Q: The target is a coenzyme Q-binding protein COQ10 START domain-containing protein, possibly just one domain of it: MGRWLEHTVTTKVNASVDRVWKVWSNLEAMPRWMRWIESVNLIDDDPNLTNWTLAAQGFRFNWKARIIQRVEAQQLHWESIGGLPTKGTVRFYAESDNITSVKLTVSYQLPGALAPLMEDRILGGIVVKELQSNLNRFRDLVQTD

The starting design is a 67-residue minibinder: DIEKKLIDFIEKLKELYEKTGGKKDDKVADAIEGALLVFIEAEKQGNKDEEAIQAKFDEIYERVINN

Backbone model:
């Protein structure tokens, strides 16, 4: 029986919300900040249909994802098509003209027996730390461009 | 069973992380992702070859301890 796991991380970016949105919404650039993603490519020039390649430890996996909701400068929500069921939501909050909070939530479905191990404080902490590190890499990218 | 092999491997990674005093957290994170990719691909292909899967997990583990 599959079980959904969810992780949320947040960072503050010293940039306008429009600037942050522009960088994130260029999905094909995602490998610049998401370490495990080797590529994201649009399918048939459809801005809402993408092919993702993940790579880790010499192993690769491809799957498709569809943008379900796109609200400029506020939210991007995507879901996998086939493969491991996954969902992602990024939200942007303008704290001021030059400060944006970015909230990233990632959900995925694992076999039920594995879920308790991934919710374990130690293993869960490692996963959250890695996701936080990627989001901070995005922050640094936006701030230095 | 392939699922049990994955569970055992994830527990082995937790043990390694604890034994190293919380060091190598980025290497352990990479190993978890790699093991999940191995599992997902095996499930997609209907691959039930437990020895082949274990060999891939062993390869991942060696990369963690050697880096």
């Amino acid at each position: 029986m599959g079980r959904w796991l969810e992780h949320t991380v947040t960072t503050k970016v010293n940039a306008s919300v429009d600037r942050v949105w522009k960088v994130w919404s260029n999905l094909e650039a995602m490998p610049r900040w998401m370490r495990w993603i080797e590529s994201v490519n649009l399918i048939d020039d459809d801005p809402n249909l993408t092919n993702w390649t993940l790579a880790a430890q010499g192993f690769r996996f491809n799957w498709k994802a569809r943008i379900i909701q796109r609200v400029e400068a506020q939210q991007l929500h995507w879901e996998s098509i086939g493969g491991l069921p996954t969902k992602g939501t990024v939200r942007f909050y303008a704290e001021s003209d030059n400060i944006t909070s970015v909230k990233l939530t990632v959900s995925y479905q694992l076999p039920g027996a594995l879920a308790p191990l991934m919710e374990d404080r130690i293993l869960g902490g490692i996963v959250v730390k890695e996701l936080q590190s990627n989001l901070n890499r995005f922050r640094d990218l936006v701030q230095t461009d | 069973d392939i699922e049990k092999k994955l569970i055992d491997f994830i527990e082995k990674l937790k043990e390694l992380y604890e034994k190293t005093g919380g060091k190598k957290d980025d290497k352990v994170a990479d190993a978890i992702e790699g093991a999940l990719l191995v599992f997902i691909e095996a499930e997609k292909q209907g691959n039930k070859d437990e020895e082949a899967i274990q060999a891939k997990f062993d390869e991942i583990y060696e990369r963690v301890i050697n880096n």

What does the site look like?

A: Binder helix 1 lies along a largely hydrophobic stretch of the target, from P111 to I126. Helix 2 meets the target's R35, W36, K129 and E130, along with the strands and loop from L54 to F61. Helix 3 rests on the target's Q57 and F59. These structures, like the effect of every substitution, are inferred from computer predictions rather than measured.

Q: The first round is E to K at position 11. What does reversing that charge do?

A: Binder E11, in helix 1, lies against target L117. Computed binding holds about level, and the starting design remains the parent sequence, the best so far on which each substitution is made. K11 touches the same leucine, probably through the hydrocarbon stem that both side chains have.

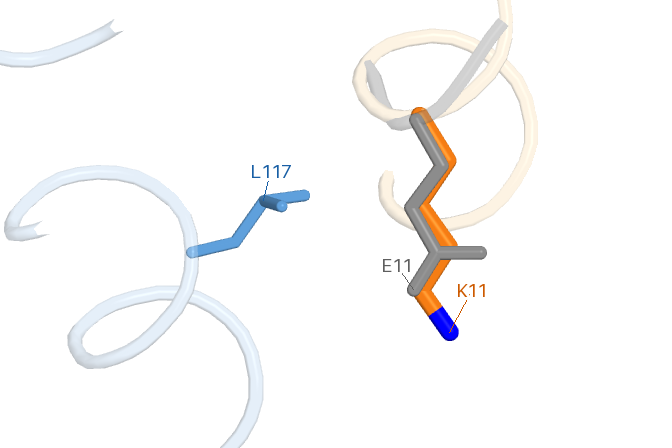
E to K at binder position 11 beside target L117, with the old side chain gray, the new one orange and target residues blue. Throughout, dashed lines are the polar contacts of just the one model drawn; only those that persist from model to model count as bonds in the text.

Q: What about E to I at position 33?

A: Binder E33 sits in helix 2, against the target's W36 and A56. Computed binding goes up sharply, and I33 enters the parent sequence. Isoleucine has the same partners, so the gain likely comes from better-matched chemistry. Burying a carboxylate beside an indole ring and a methyl group costs it favorable interactions with water, whereas a hydrocarbon side chain suits those surroundings.

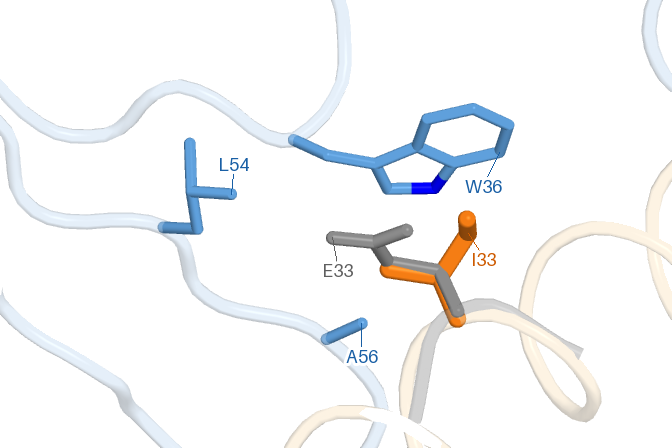
E to I at binder position 33, with target W36, L54 and A56.

Q: How does D to E at position 25 fare?

A: In helix 2, binder D25 forms a salt bridge with target K129. This substitution is expected to help, and the parent sequence now carries E25 as well as I33. Glutamate keeps the bridge while also resting against the target's I126 and K129. Its extra methylene seems to supply the reach to do both.

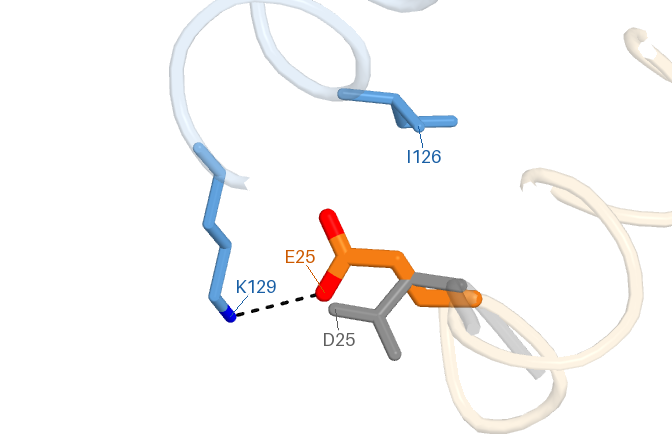
D to E at binder position 25, with target I126 and K129.

Q: And L to G at position 37?

A: Binder L37, in helix 2, nestles among the target's L54, A55, A56 and F59. Computed binding goes down, so leucine stays. Glycine only grazes target F61. Removing the side chain probably leaves a hydrophobic patch uncovered, and glycine's flexibility may also destabilize the helix.

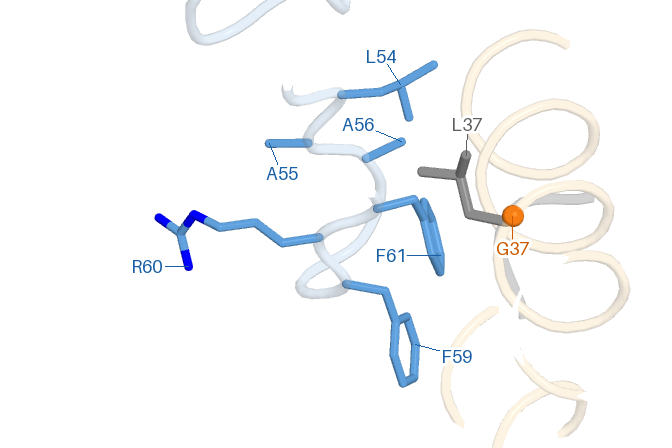
L to G at binder position 37, with target L54, A55, A56, F59, R60 and F61.

Q: What happens with A to Q at position 31?

A: Binder A31, also in helix 2, just brushes target Q57. The substitution is expected to hurt and is not kept. Glutamine gets no firmer hold on Q57, so the local contacts don't explain the result. Elsewhere, binder D26 loses its salt bridge to target R35, which may contribute.

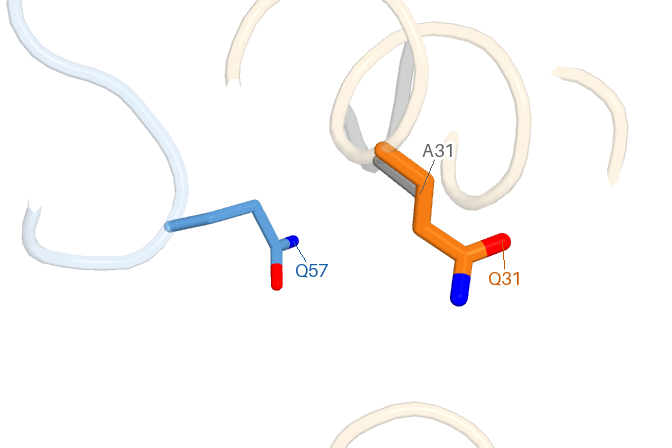
A to Q at binder position 31, with target Q57.

Q: Back in helix 1, what does E to F at position 3 do?

A: Binder E3 leans on target P111. With phenylalanine, computed binding goes down, and the parent sequence keeps E3. The ring reaches the target's A113 and L114 as well as P111, but other contacts rearrange: binder I7 leaves target A113, and binder E11 leaves target L117. A bulky group here may disturb how the helix sits, even while touching more of the target itself.

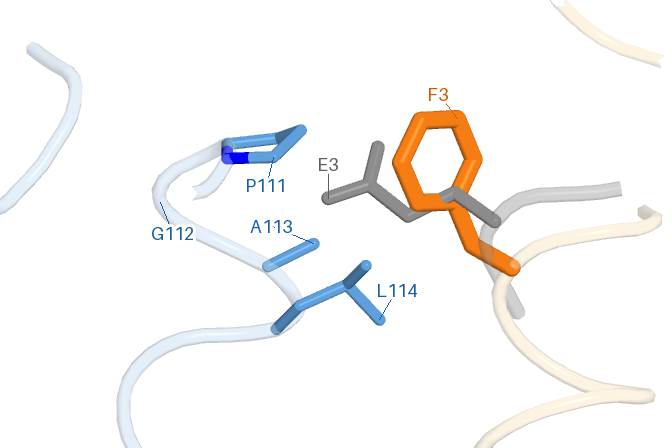
E to F at binder position 3, with target P111, G112, A113 and L114.

Q: How about A to K at position 29?

A: Binder A29, in helix 2, fits against the target's W36 and E130. Lysine is expected to hurt, so alanine remains. K29 keeps those partners, reaches target I126 and forms a salt bridge with E130, but it also brings its positive charge close to target R35. That repulsion, or crowding where a methyl group used to sit, may outweigh the new bridge.

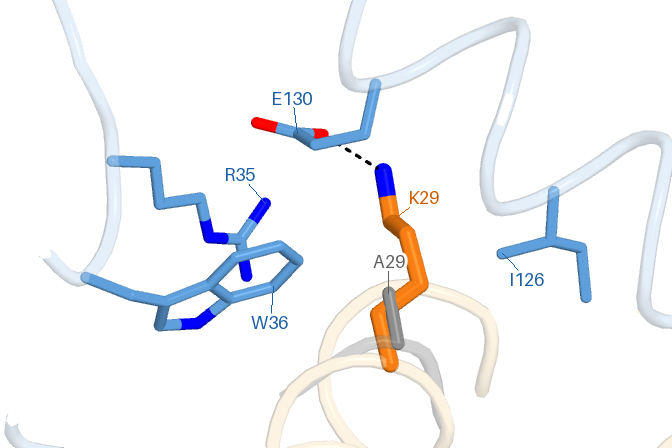
A to K at binder position 29, with target R35, W36, I126 and E130.

Q: What comes of E to D at position 41?

A: In the parent sequence, E41 of helix 2 touches target F61. Computed binding is essentially unchanged, and E41 is retained. The shorter aspartate hardly reaches the ring, which suggests that this contact contributes little.

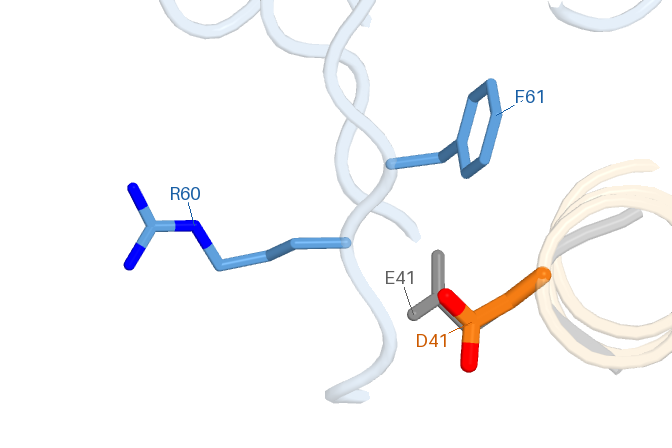
E to D at binder position 41, with target R60 and F61.

Q: This round is I to Y at position 60. What is the prediction?

A: Binder I60, in helix 3, lies across the target's Q57 and F59. Computed binding goes down, leaving isoleucine in place. Tyrosine stays on Q57 but loses F59, and binder D30 loses both its hydrogen bond and its packing with target Q57. The larger ring probably fits poorly against this turn of the target and disturbs its neighbors.

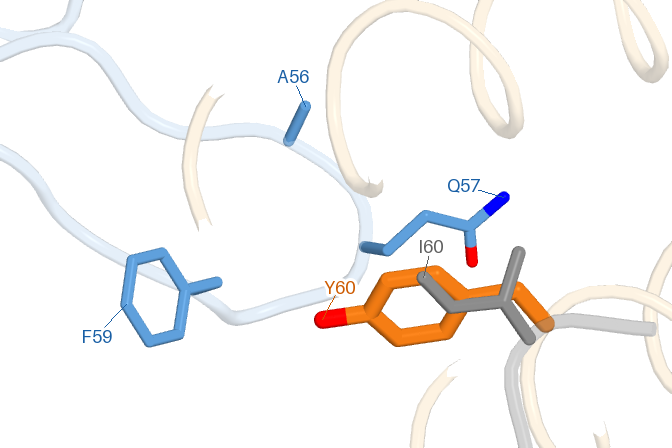
I to Y at binder position 60, with target A56, Q57 and F59.

Q: What about E to F at position 25?

A: Binder E25 rests on the target's I126 and K129 and pairs with the lysine's charge. Replacing it with phenylalanine is expected to hurt, and the parent sequence is unchanged. The ring touches both residues but cannot form the salt bridge, which is the likely cost. Contacts along binder helix 1 also shift.

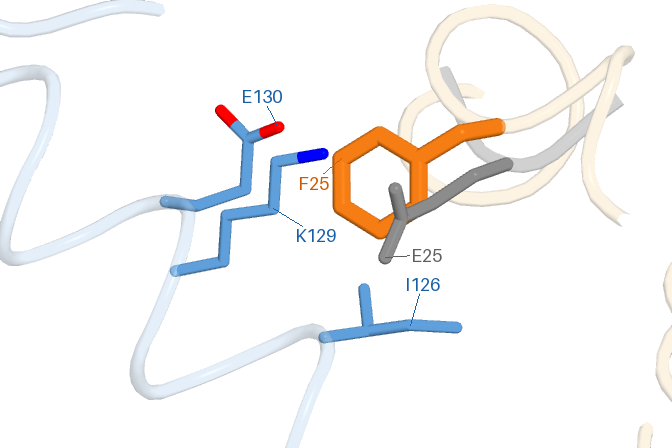
E to F at binder position 25, with target I126, K129 and E130.

Q: And E to V at position 25?

A: The comparison is again with glutamate, packed against target I126 and bridged to target K129. Computed binding goes down here too, so E25 stays. Valine keeps the packing and loses the bridge, and helix 1 contacts shift once more. With both a small and a large hydrophobic residue falling short, the missing charge is a more plausible cause than size.

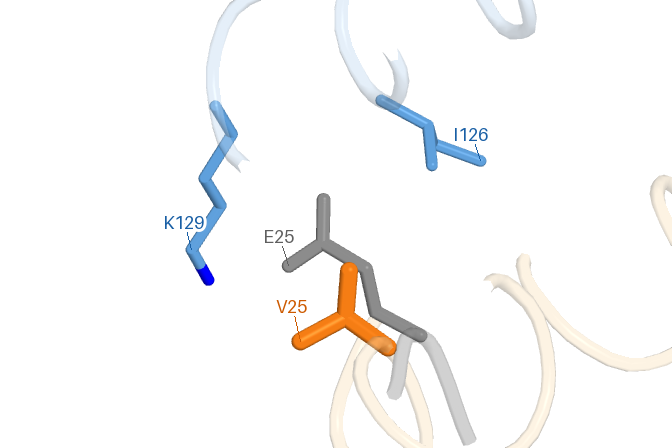
E to V at binder position 25, with target I126 and K129.

Q: What does E to V at position 11 do?

A: Binder E11 still sits against target L117. Valine is expected to make little difference and is not carried forward. It touches the same leucine, with no contacts changing elsewhere. Acidic, basic and hydrophobic side chains all fare similarly, so this position appears tolerant.

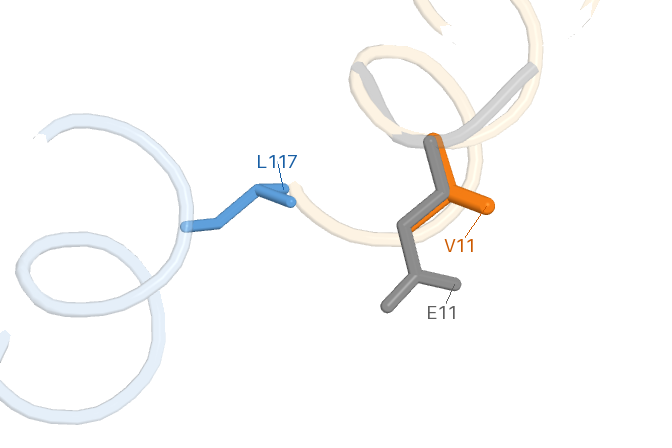
E to V at binder position 11, with target L117.

Q: How does I to W at position 33 turn out?

A: Binder I33 is tucked against the target's W36 and A56. Computed binding goes down steeply, and the parent sequence keeps isoleucine. The new tryptophan touches target W36 but not A56. Binder D26 also loses its salt bridge and backbone hydrogen bond with target R35, and binder D30 its hydrogen bond to target Q57. The indole is probably too large, prying the neighboring polar contacts apart.

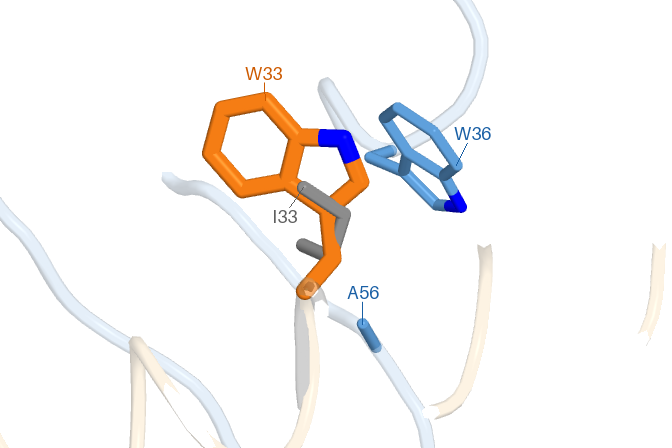
I to W at binder position 33, with target W36 and A56.

Q: What about L to F at position 37?

A: Binder L37 covers the target's L54, A55, A56 and F59. This substitution is expected to hurt a great deal, so L37 remains. Phenylalanine keeps L54 through A56 but trades target F59 for F61. Further along the helix, binder A29 comes off target W36, the binder D26 salt bridge to target R35 breaks, and binder D30 loses its hydrogen bond to target Q57. The rigid ring likely keeps helix 2 from seating properly.

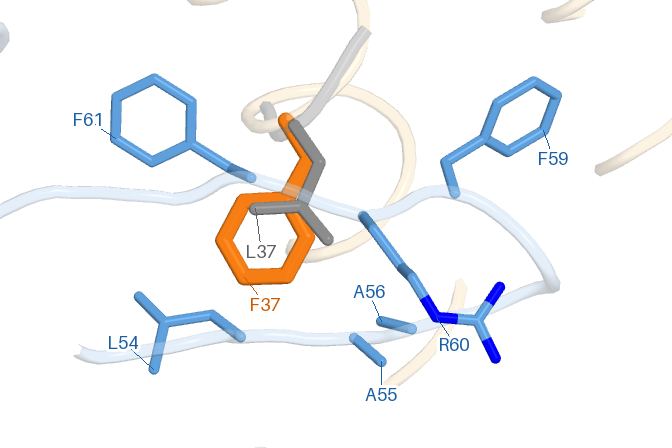
L to F at binder position 37, with target L54, A55, A56, F59, R60 and F61.

Q: What is the effect of F to E at position 39?

A: Binder F39, in helix 2, lies against target P111. Computed binding goes down, and phenylalanine is retained. Glutamate finds no stable partner on the target. Aromatic rings often pack well against proline, and a flexible, charged side chain is presumably a poor substitute.

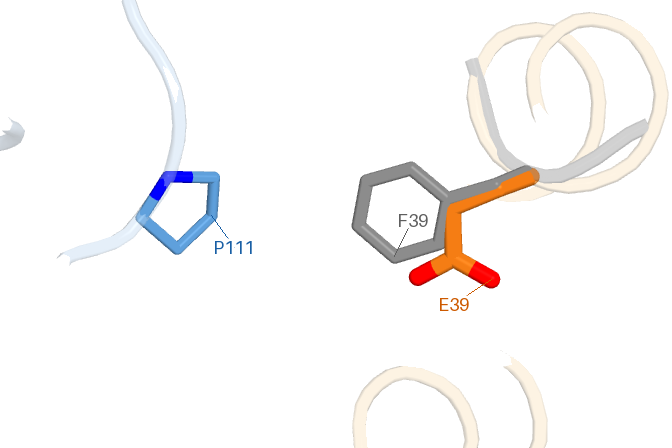
F to E at binder position 39, with target P111.

Q: And I to L at position 40?

A: Binder I40, in helix 2, contacts the target's F61 and L84. Computed binding goes up, and L40 joins the parent sequence. Leucine has the same partners, while binder L37 now reaches target F61 too. Moving the side-chain branch further from the backbone may let this hydrophobic cluster fit more snugly, and leucine also generally suits helices better.

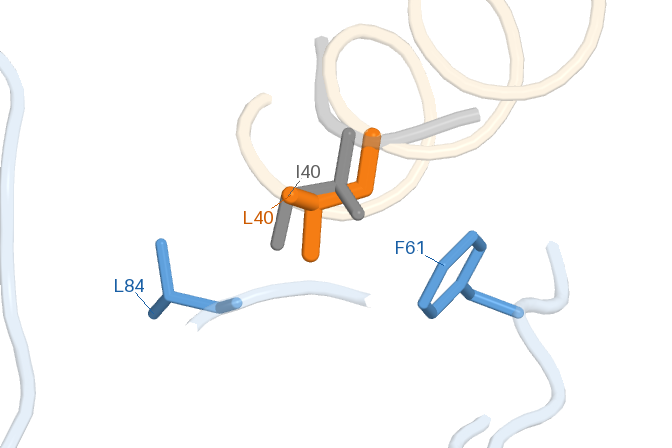
I to L at binder position 40, with target F61 and L84.

Q: Which design comes out best overall?

A: The one combining D to E at position 25, E to I at position 33 and I to L at position 40. Its computed binding is far above that of the start, and its interface is predicted with confidence.

Its sequence is: DIEKKLIDFIEKLKELYEKTGGKKEDKVADAIIGALLVFLEAEKQGNKDEEAIQAKFDEIYERVINN

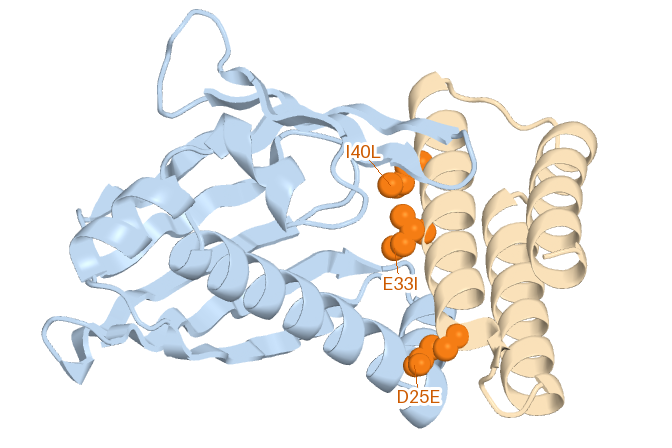
The whole final complex, with the target pale blue, the binder pale orange and the side chains that differ from the start as orange spheres.

Q: So what does this target want from a binder?

A: The predictions favor medium-sized aliphatic side chains along binder helix 2: isoleucine at 33 against target W36 and A56, leucine at 37 over the target strands around F59, and leucine at 40 against target F61 and L84. Around them, they favor glutamate at 25, with the charge for target K129 and the reach for I126, along with alanine at 29 and 31, phenylalanine at 39 on target P111, and isoleucine at 60 on target Q57 and F59.

The polar links from binder D26 and D30 to target R35 and Q57 look worth preserving, as does the hydrophobic face of helix 1 on target L114 and L117, though no round tests those binder residues directly. Binder positions 11 and 41 tolerate the substitutions tried.

The predictions disfavor glutamate at 33 or 39, lysine at 29, glycine at 37 and hydrophobic replacements at 25. They also disfavor the aromatic rings tried at 3 and 60, and above all those at 33 and 37, where a close fit appears to matter more than hydrophobic bulk.